Engineer: The target is an Arm DNA-binding domain-containing protein from Bacteroidales: MKSTFRILFLARWELQKENGQVPLCVRITIDGERVKFSLKSEVSGKIWDPKSGRAKGQTKEALQLNRYLDSIKGQMITHYHRLCEANEVVTATMVRDAFLGTDVKNNTSLLCSRNSTTGKKNLSALTWPSLHSTNMT

The starting design is a 66-residue minibinder: DNDDKLTEEDKIEIIISFLKSIIRLIRKIIEALRNGGSEKKIIKYLERIIESITMIIDIIESMLNQ

Predicted complex (target, then binder):
Amino acid sequence: MKSTFRILFLARWELQKENGQVPLCVRITIDGERVKFSLKSEVSGKIWDPKSGRAKGQTKEALQLNRYLDSIKGQMITHYHRLCEANEVVTATMVRDAFLGTDVKNNTSLLCSRNSTTGKKNLSALTWPSLHSTNMT
Amino acid sequence: DNDDKLTEEDKIEIIISFLKSIIRLIRKIIEALRNGGSEKKIIKYLERIIESITMIIDIIESMLNQ
Repeated sequence: MKSTFRILFLARWELQKENGQVPLCVRITIDGERVKFSLKSEVSGKIWDPKSGRAKGQTKEALQLNRYLDSIKGQMITHYHRLCEANEVVTATMVRDAFLGTDVKNNTSLLCSRNSTTGKKNLSALTWPSLHSTNMT
Repeated sequence: DNDDKLTEEDKIEIIISFLKSIIRLIRKIIEALRNGGSEKKIIKYLERIIESITMIIDIIESMLNQ
């Protein structure tokens, strides 16, 4: 069964800081269902290209950010394909949950990779440093 | 995978983000004028408004180019 799967990186220009940094988020769209969530990262407004959803230029800052975004996209694609193998219907919410490590179906993922932001402190044994979760989820 | 092209809806969302930024910057300018704020901050906010409008125009022009 063919379905649509899109990932878009967005800068929240309305939240631009005095120092010029703009918070980043990602939107996942699957068959018309959309979820948007924070990447907990920032980019200089001077280098962000909103039309491509990437940093422009060849500075170390731009290249490092774009490698990070490529890693995130790859992780989401991997989660999407894995979920498609196990489920008849895959939603954007499911991919988000798998990426963030809140997917109940995979206890190993909960064990290895992330804190819930809900304050379940004893369950924090499931977790990770925050930098690790941006790379490994 | 078609993430190398923005949809028209995506372009509108980005335009709205820039418009919200402009409104916020205008409010900061008004507050600075009322409270005797720094001319340098006011100029900075005006420069960011110009940049945001420039980006909005660029996106709208890309929409007209279909």

Where does it sit?

Analyst: Its first helix runs from the target's strand residues L8, L10, R27, R34 and K36 to the loop carrying W13, E14, Q16 and E18. Its second helix meets that loop and another holding target P50 and K51. All structures and changes in binding here are computed predictions, not measurements. Each variant is compared with the reference, the best design up to that point.

Engineer: Binder F18 rests against target W13 and P50, and K44 forms a salt bridge with target E18. What does F18L/K44R do?

Analyst: Predicted binding is essentially unchanged, so the starting design remains the reference. L18 keeps W13 but loses P50, R44 has no lasting partner, and binder M55 gains contact with W13, which may offset the losses.

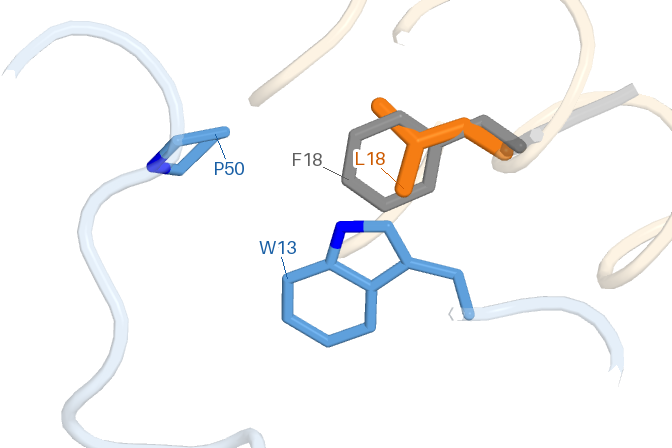
Binder F18L beside target W13 and P50, with the old side chain gray, the new one orange and target residues blue. Only one of the repeated predictions is pictured each time, with dashes for its possible hydrogen bonds; the text follows the consensus of the predictions, so the two can differ.

Engineer: And F18L/S21A? Binder S21 touches target W13 and hydrogen-bonds to its backbone.

Analyst: The variant performs about the same in silico and is not kept. Both new side chains touch W13, as does binder M55. The serine's hydrogen bond goes, along with binder D10's salt bridge to target R6 and binder I59's contact with target K51. Smaller nonpolar residues seem tolerated beside the tryptophan.

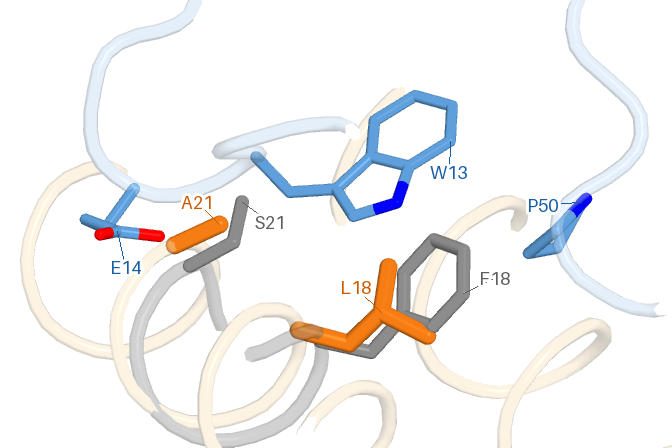
Binder S21A and F18L with target W13, E14 and P50.

Engineer: Binder L6 lies against target L8 and K51, and I14 against target L10 and P50. How does L6W/I14M fare?

Analyst: Predicted binding is greatly reduced. W6 adds contact with P50 and a hydrogen bond to the K51 backbone, but M14 loses L10, and binder I59 loses K51. The lost packing may outweigh the gains, though neither substitution is isolated.

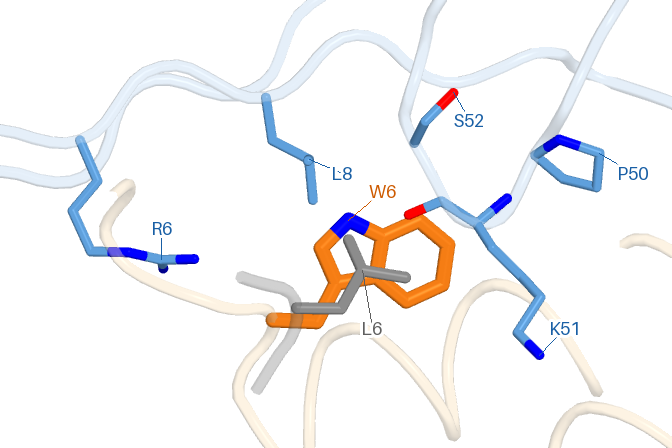
Binder L6W with target R6, L8, P50 and K51.

Engineer: Neither K11 nor E51 of the binder has a consistent target contact. What about K11Y/E51R?

Analyst: This variant outperforms the starting design in silico and becomes the reference. Y11 only grazes target K51, and R51 has no stable partner. Target K51 gains a hydrogen bond from binder S62 and loses its packing with binder I59. These small changes do not clearly explain the gain.

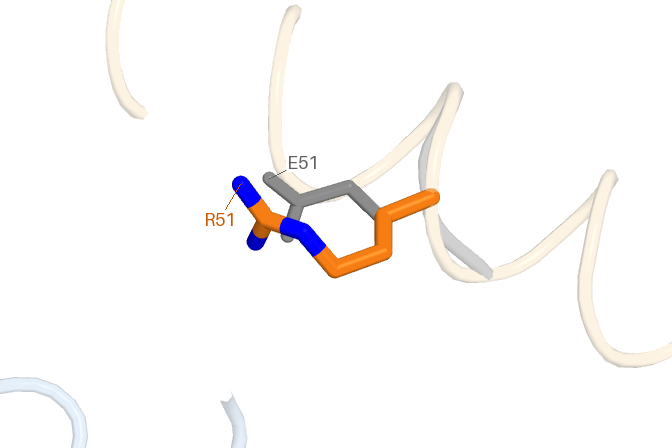
Binder E51R, with no target residue close enough to be drawn.

Engineer: Binder S17 hydrogen-bonds to target E14 and the backbone of W13, while I59 now just brushes target P50 and K51. What happens with S17T/I59V?

Analyst: Predicted binding is reduced. T17 loses both hydrogen bonds and only skims target A11, W13 and E14, while V59 keeps the same faint contacts. Threonine retains a hydroxyl, but its extra methyl may keep that group from settling against the loop.

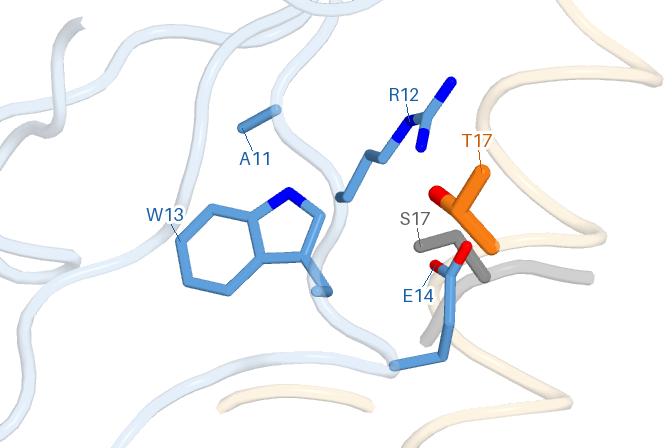
Binder S17T with target A11, R12, W13 and E14.

Engineer: L6I/Y45D changes the binder leucine beside target L8 and K51, and the tyrosine that rests on and hydrogen-bonds to target E18. What is the result?

Analyst: It underperforms the reference in silico. I6 keeps the leucine's partners, and binder I14 gains contact with target L10. D45, however, puts a negative charge near E18, so repulsion in place of a hydrogen bond is the likely cost.

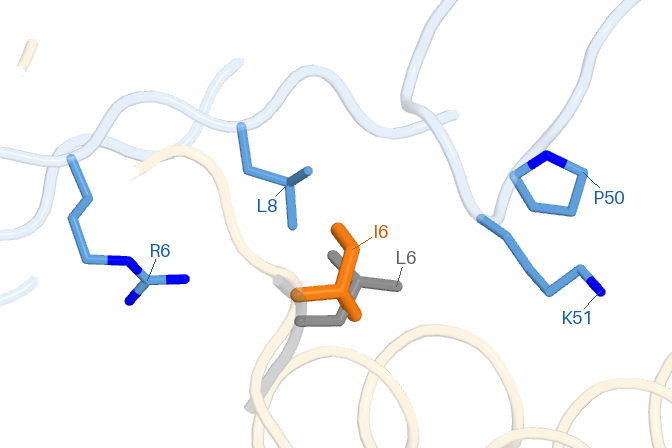
Binder L6I with target R6, L8, P50 and K51.

Engineer: And K5Y/Y45R? Binder K5 makes a backbone hydrogen bond to target R6, and Y45 again starts on target E18.

Analyst: Predicted binding is sharply reduced. Y5 loses R6. R45 forms a salt bridge with E18, but binder K44 loses its own. Gains elsewhere, including a bridge from binder E13 to target R34, do not compensate. The arginine may merely replace an existing charge pair, though either substitution could be responsible.

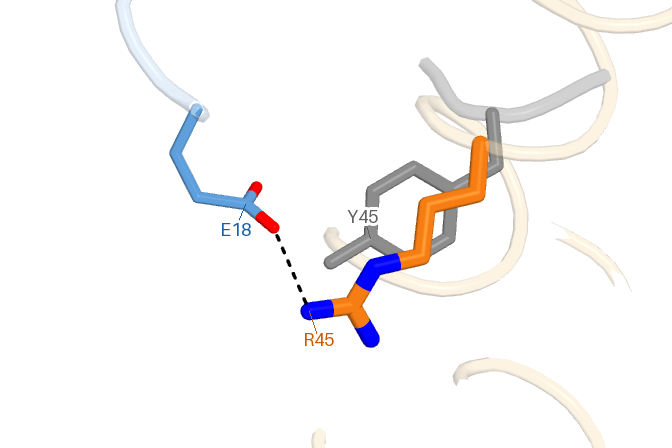
Binder Y45R with target E18.

Engineer: What about F18M/Y45H, replacing the binder's rings against target W13 and P50 and against target E18?

Analyst: That variant underperforms by a wide margin in silico. M18 keeps both partners, binder M55 trades P50 for W13, and H45 hardly reaches E18. Histidine may be too short to stand in for tyrosine. Every variant replacing Y45 so far loses ground, though each carries a second substitution.

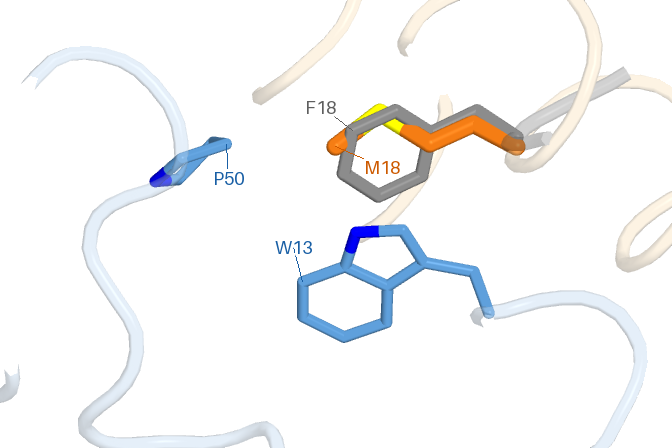
Binder F18M with target W13 and P50.

Engineer: Binder L25 has no regular target contact, while F18 lies on target W13 and P50. How does F18L/L25F do?

Analyst: Predicted binding is improved, and these substitutions join K11Y/E51R in the reference. F25 reaches target Q16, and L18 keeps W13. Binder I14, M55 and I59 gain packing against target L10, W13 and K51, respectively. Since earlier variants with F18L are neutral, the larger ring lying against the glutamine is the likelier contributor, though it is not isolated.

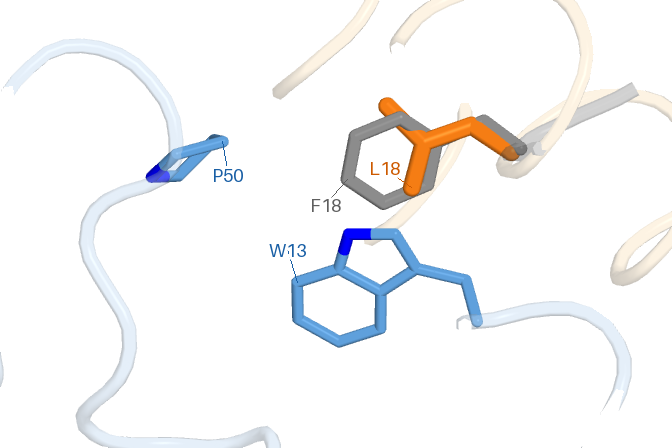
Binder F18L with target W13 and P50.

Engineer: Binder E13 forms salt bridges with target R27 and K36, and K5 has its backbone bond to target R6. What does K5I/E13A give?

Analyst: Reduced predicted binding. A13 no longer engages the target, and I5 only brushes R6. Removing an acid from between two basic residues probably hurts, and the lost backbone bond may add to that.

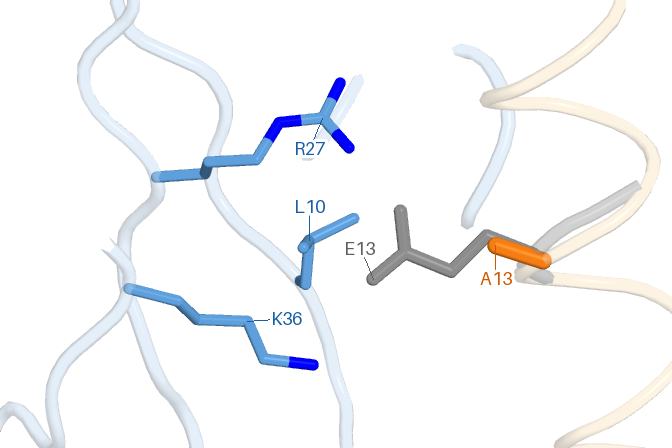
Binder E13A with target L10, R27 and K36.

Engineer: E13I/S21K changes that same glutamate, plus the binder serine bonded to the backbone of target W13. How does it compare?

Analyst: In silico, it underperforms heavily. I13 makes only glancing contact with target R27. K21 still touches W13 and hydrogen-bonds to target Q16, but the bond to the W13 backbone is gone. The new hydrogen bond apparently cannot make up for that loss together with both salt bridges.

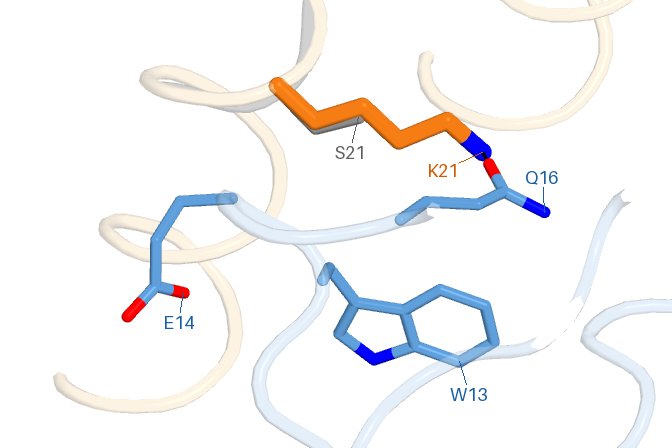
Binder S21K with target W13, E14 and Q16.

Engineer: And E13M/F25L, where binder E13 starts on target R27 and K36, and F25 on target Q16?

Analyst: Predicted binding is reduced. M13 lies against target L10 and R27, but cannot form salt bridges. L25 loses Q16, and binder I14 loses L10. Nonpolar contact seems a poor replacement for charge pairing here, although removing the ring at position 25 confounds the comparison.

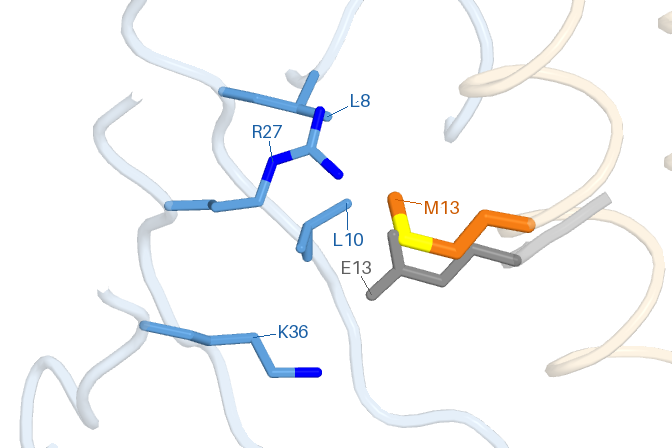
Binder E13M with target L8, L10, R27 and K36.

Engineer: In the reference, binder Y11 now leans on target K51, and S17 bonds to target W13 and E14. What happens with Y11H/S17N?

Analyst: There is a large reduction in predicted binding. H11 loses K51, and so does binder S62. N17 sits loosely by target A11, W13 and E14 without the serine's hydrogen bonds. As with threonine, a polar group alone seems insufficient, suggesting that serine's small size matters.

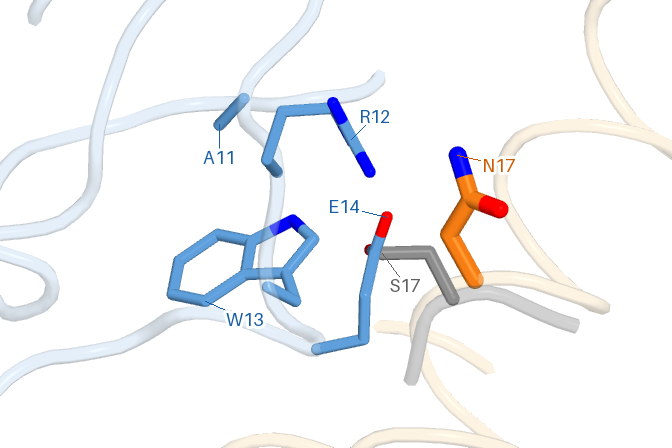
Binder S17N with target A11, R12, W13 and E14.

Engineer: Binder R24 hydrogen-bonds to the backbone of target Q16. Binder R48 touches Q16 and bonds to the backbone of target K17 and E18. What about R24V/R48H?

Analyst: The variant underperforms in silico. V24 just grazes target E14, H48 only skims the loop, and binder K44 loses its salt bridge to E18. Arginine's length and hydrogen-bond donors probably let it reach backbone carbonyls that these shorter residues cannot engage.

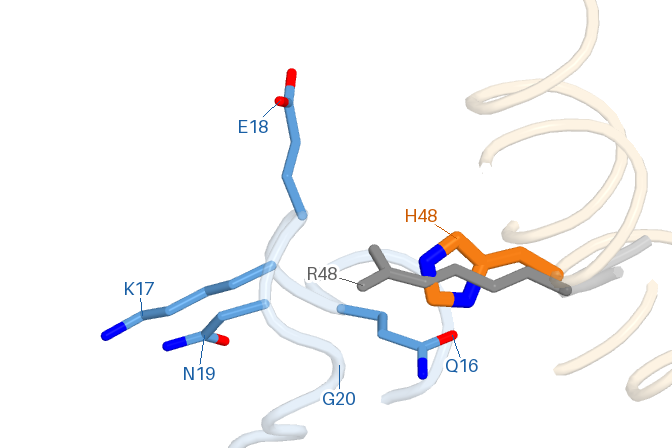
Binder R48H with target Q16, K17, E18, N19 and G20.

Engineer: Binder D10 touches target L8 and pairs with target R27 and R34, while S21 bonds to target W13. How does D10E/S21I fare?

Analyst: Predicted binding is strongly reduced, and the binder shifts on the target. E10 keeps only R27, and I21 meets target Q16 instead of W13. Binder E13 loses both salt bridges, and binder L6 leaves target K51, while binder N2 picks up target F5, I7 and I77. Extra bulk at either substituted position may force the shift.

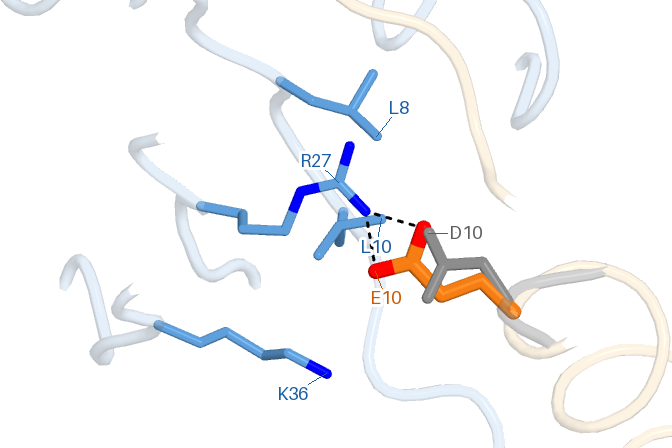
Binder D10E with target L8, L10, R27 and K36, with the old binder laid onto the new pose.

Engineer: What does E13F/F25L do? It replaces the binder's partner for target R27 and K36, and its ring on target Q16.

Analyst: It underperforms the reference in silico. F13 rests against target L10 and K36 without the salt bridges, L25 loses Q16, and binder I59 loses target K51. This fits a preference for an acid at binder position 13, though F25L may share the cost.

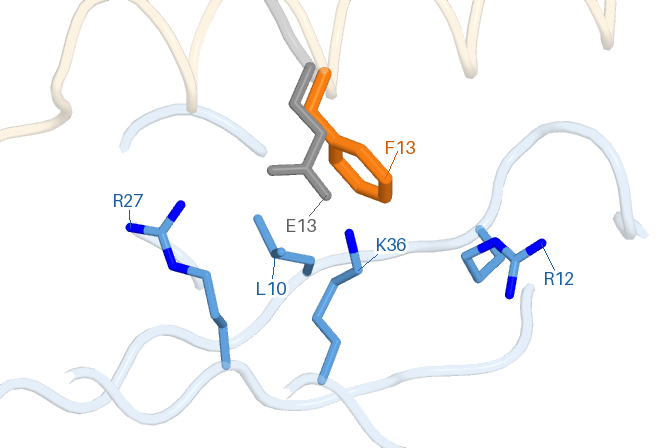
Binder E13F with target L10, R12, R27 and K36.

Engineer: Which design comes out best overall?

Analyst: The one carrying K11Y/F18L/L25F/E51R: DNDDKLTEEDYIEIIISLLKSIIRFIRKIIEALRNGGSEKKIIKYLERIIRSITMIIDIIESMLNQ

Its predicted binding is improved over the start, and its interface is modelled with confidence. In this complex, binder Y11 lies against target K51, L18 against target W13, F25 against target Q16, and R51 against target K46.

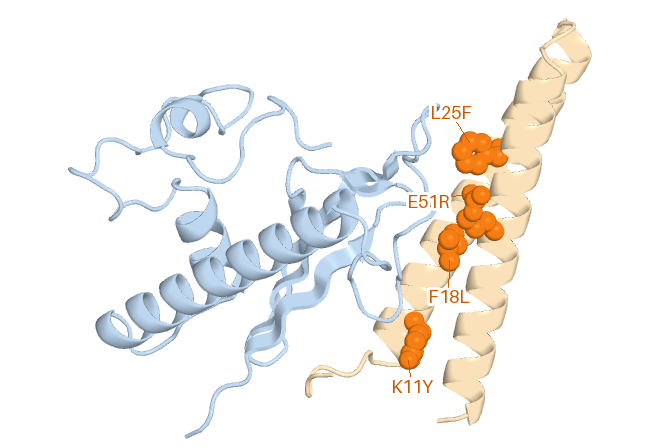
The whole final complex, with the target pale blue, the binder pale orange and side chains that differ from the start as orange spheres.

Engineer: So what does this target want from a binder?

Analyst: The substitutions come in pairs, so preferences at single positions are inferences. The predictions favor acids facing the target's basic R27, R34 and K36, particularly binder D10 and E13, with aliphatic L6 and I14 covering target L8, L10 and P50.

Along the target loop from W13 to E18, they favor small residues close in and long ones farther out. On the binder, that means serine at 17, serine or possibly alanine at 21, arginines at 24 and 48 to bond to the target backbone, and tyrosine at 45 for target E18. Binder position 18 accepts leucine or phenylalanine against target W13. Aromatic rings at binder positions 11 and 25, beside target K51 and Q16, accompany the gains.

The predictions weigh against a nonpolar residue at binder position 13, added bulk at 17 or 21, shortening both arginines, and replacing Y45, including with an acid that faces target E18. Even conservative substitutions such as D10E and S17T appear in variants with reduced predicted binding, so side-chain length and shape seem to matter alongside charge and polarity.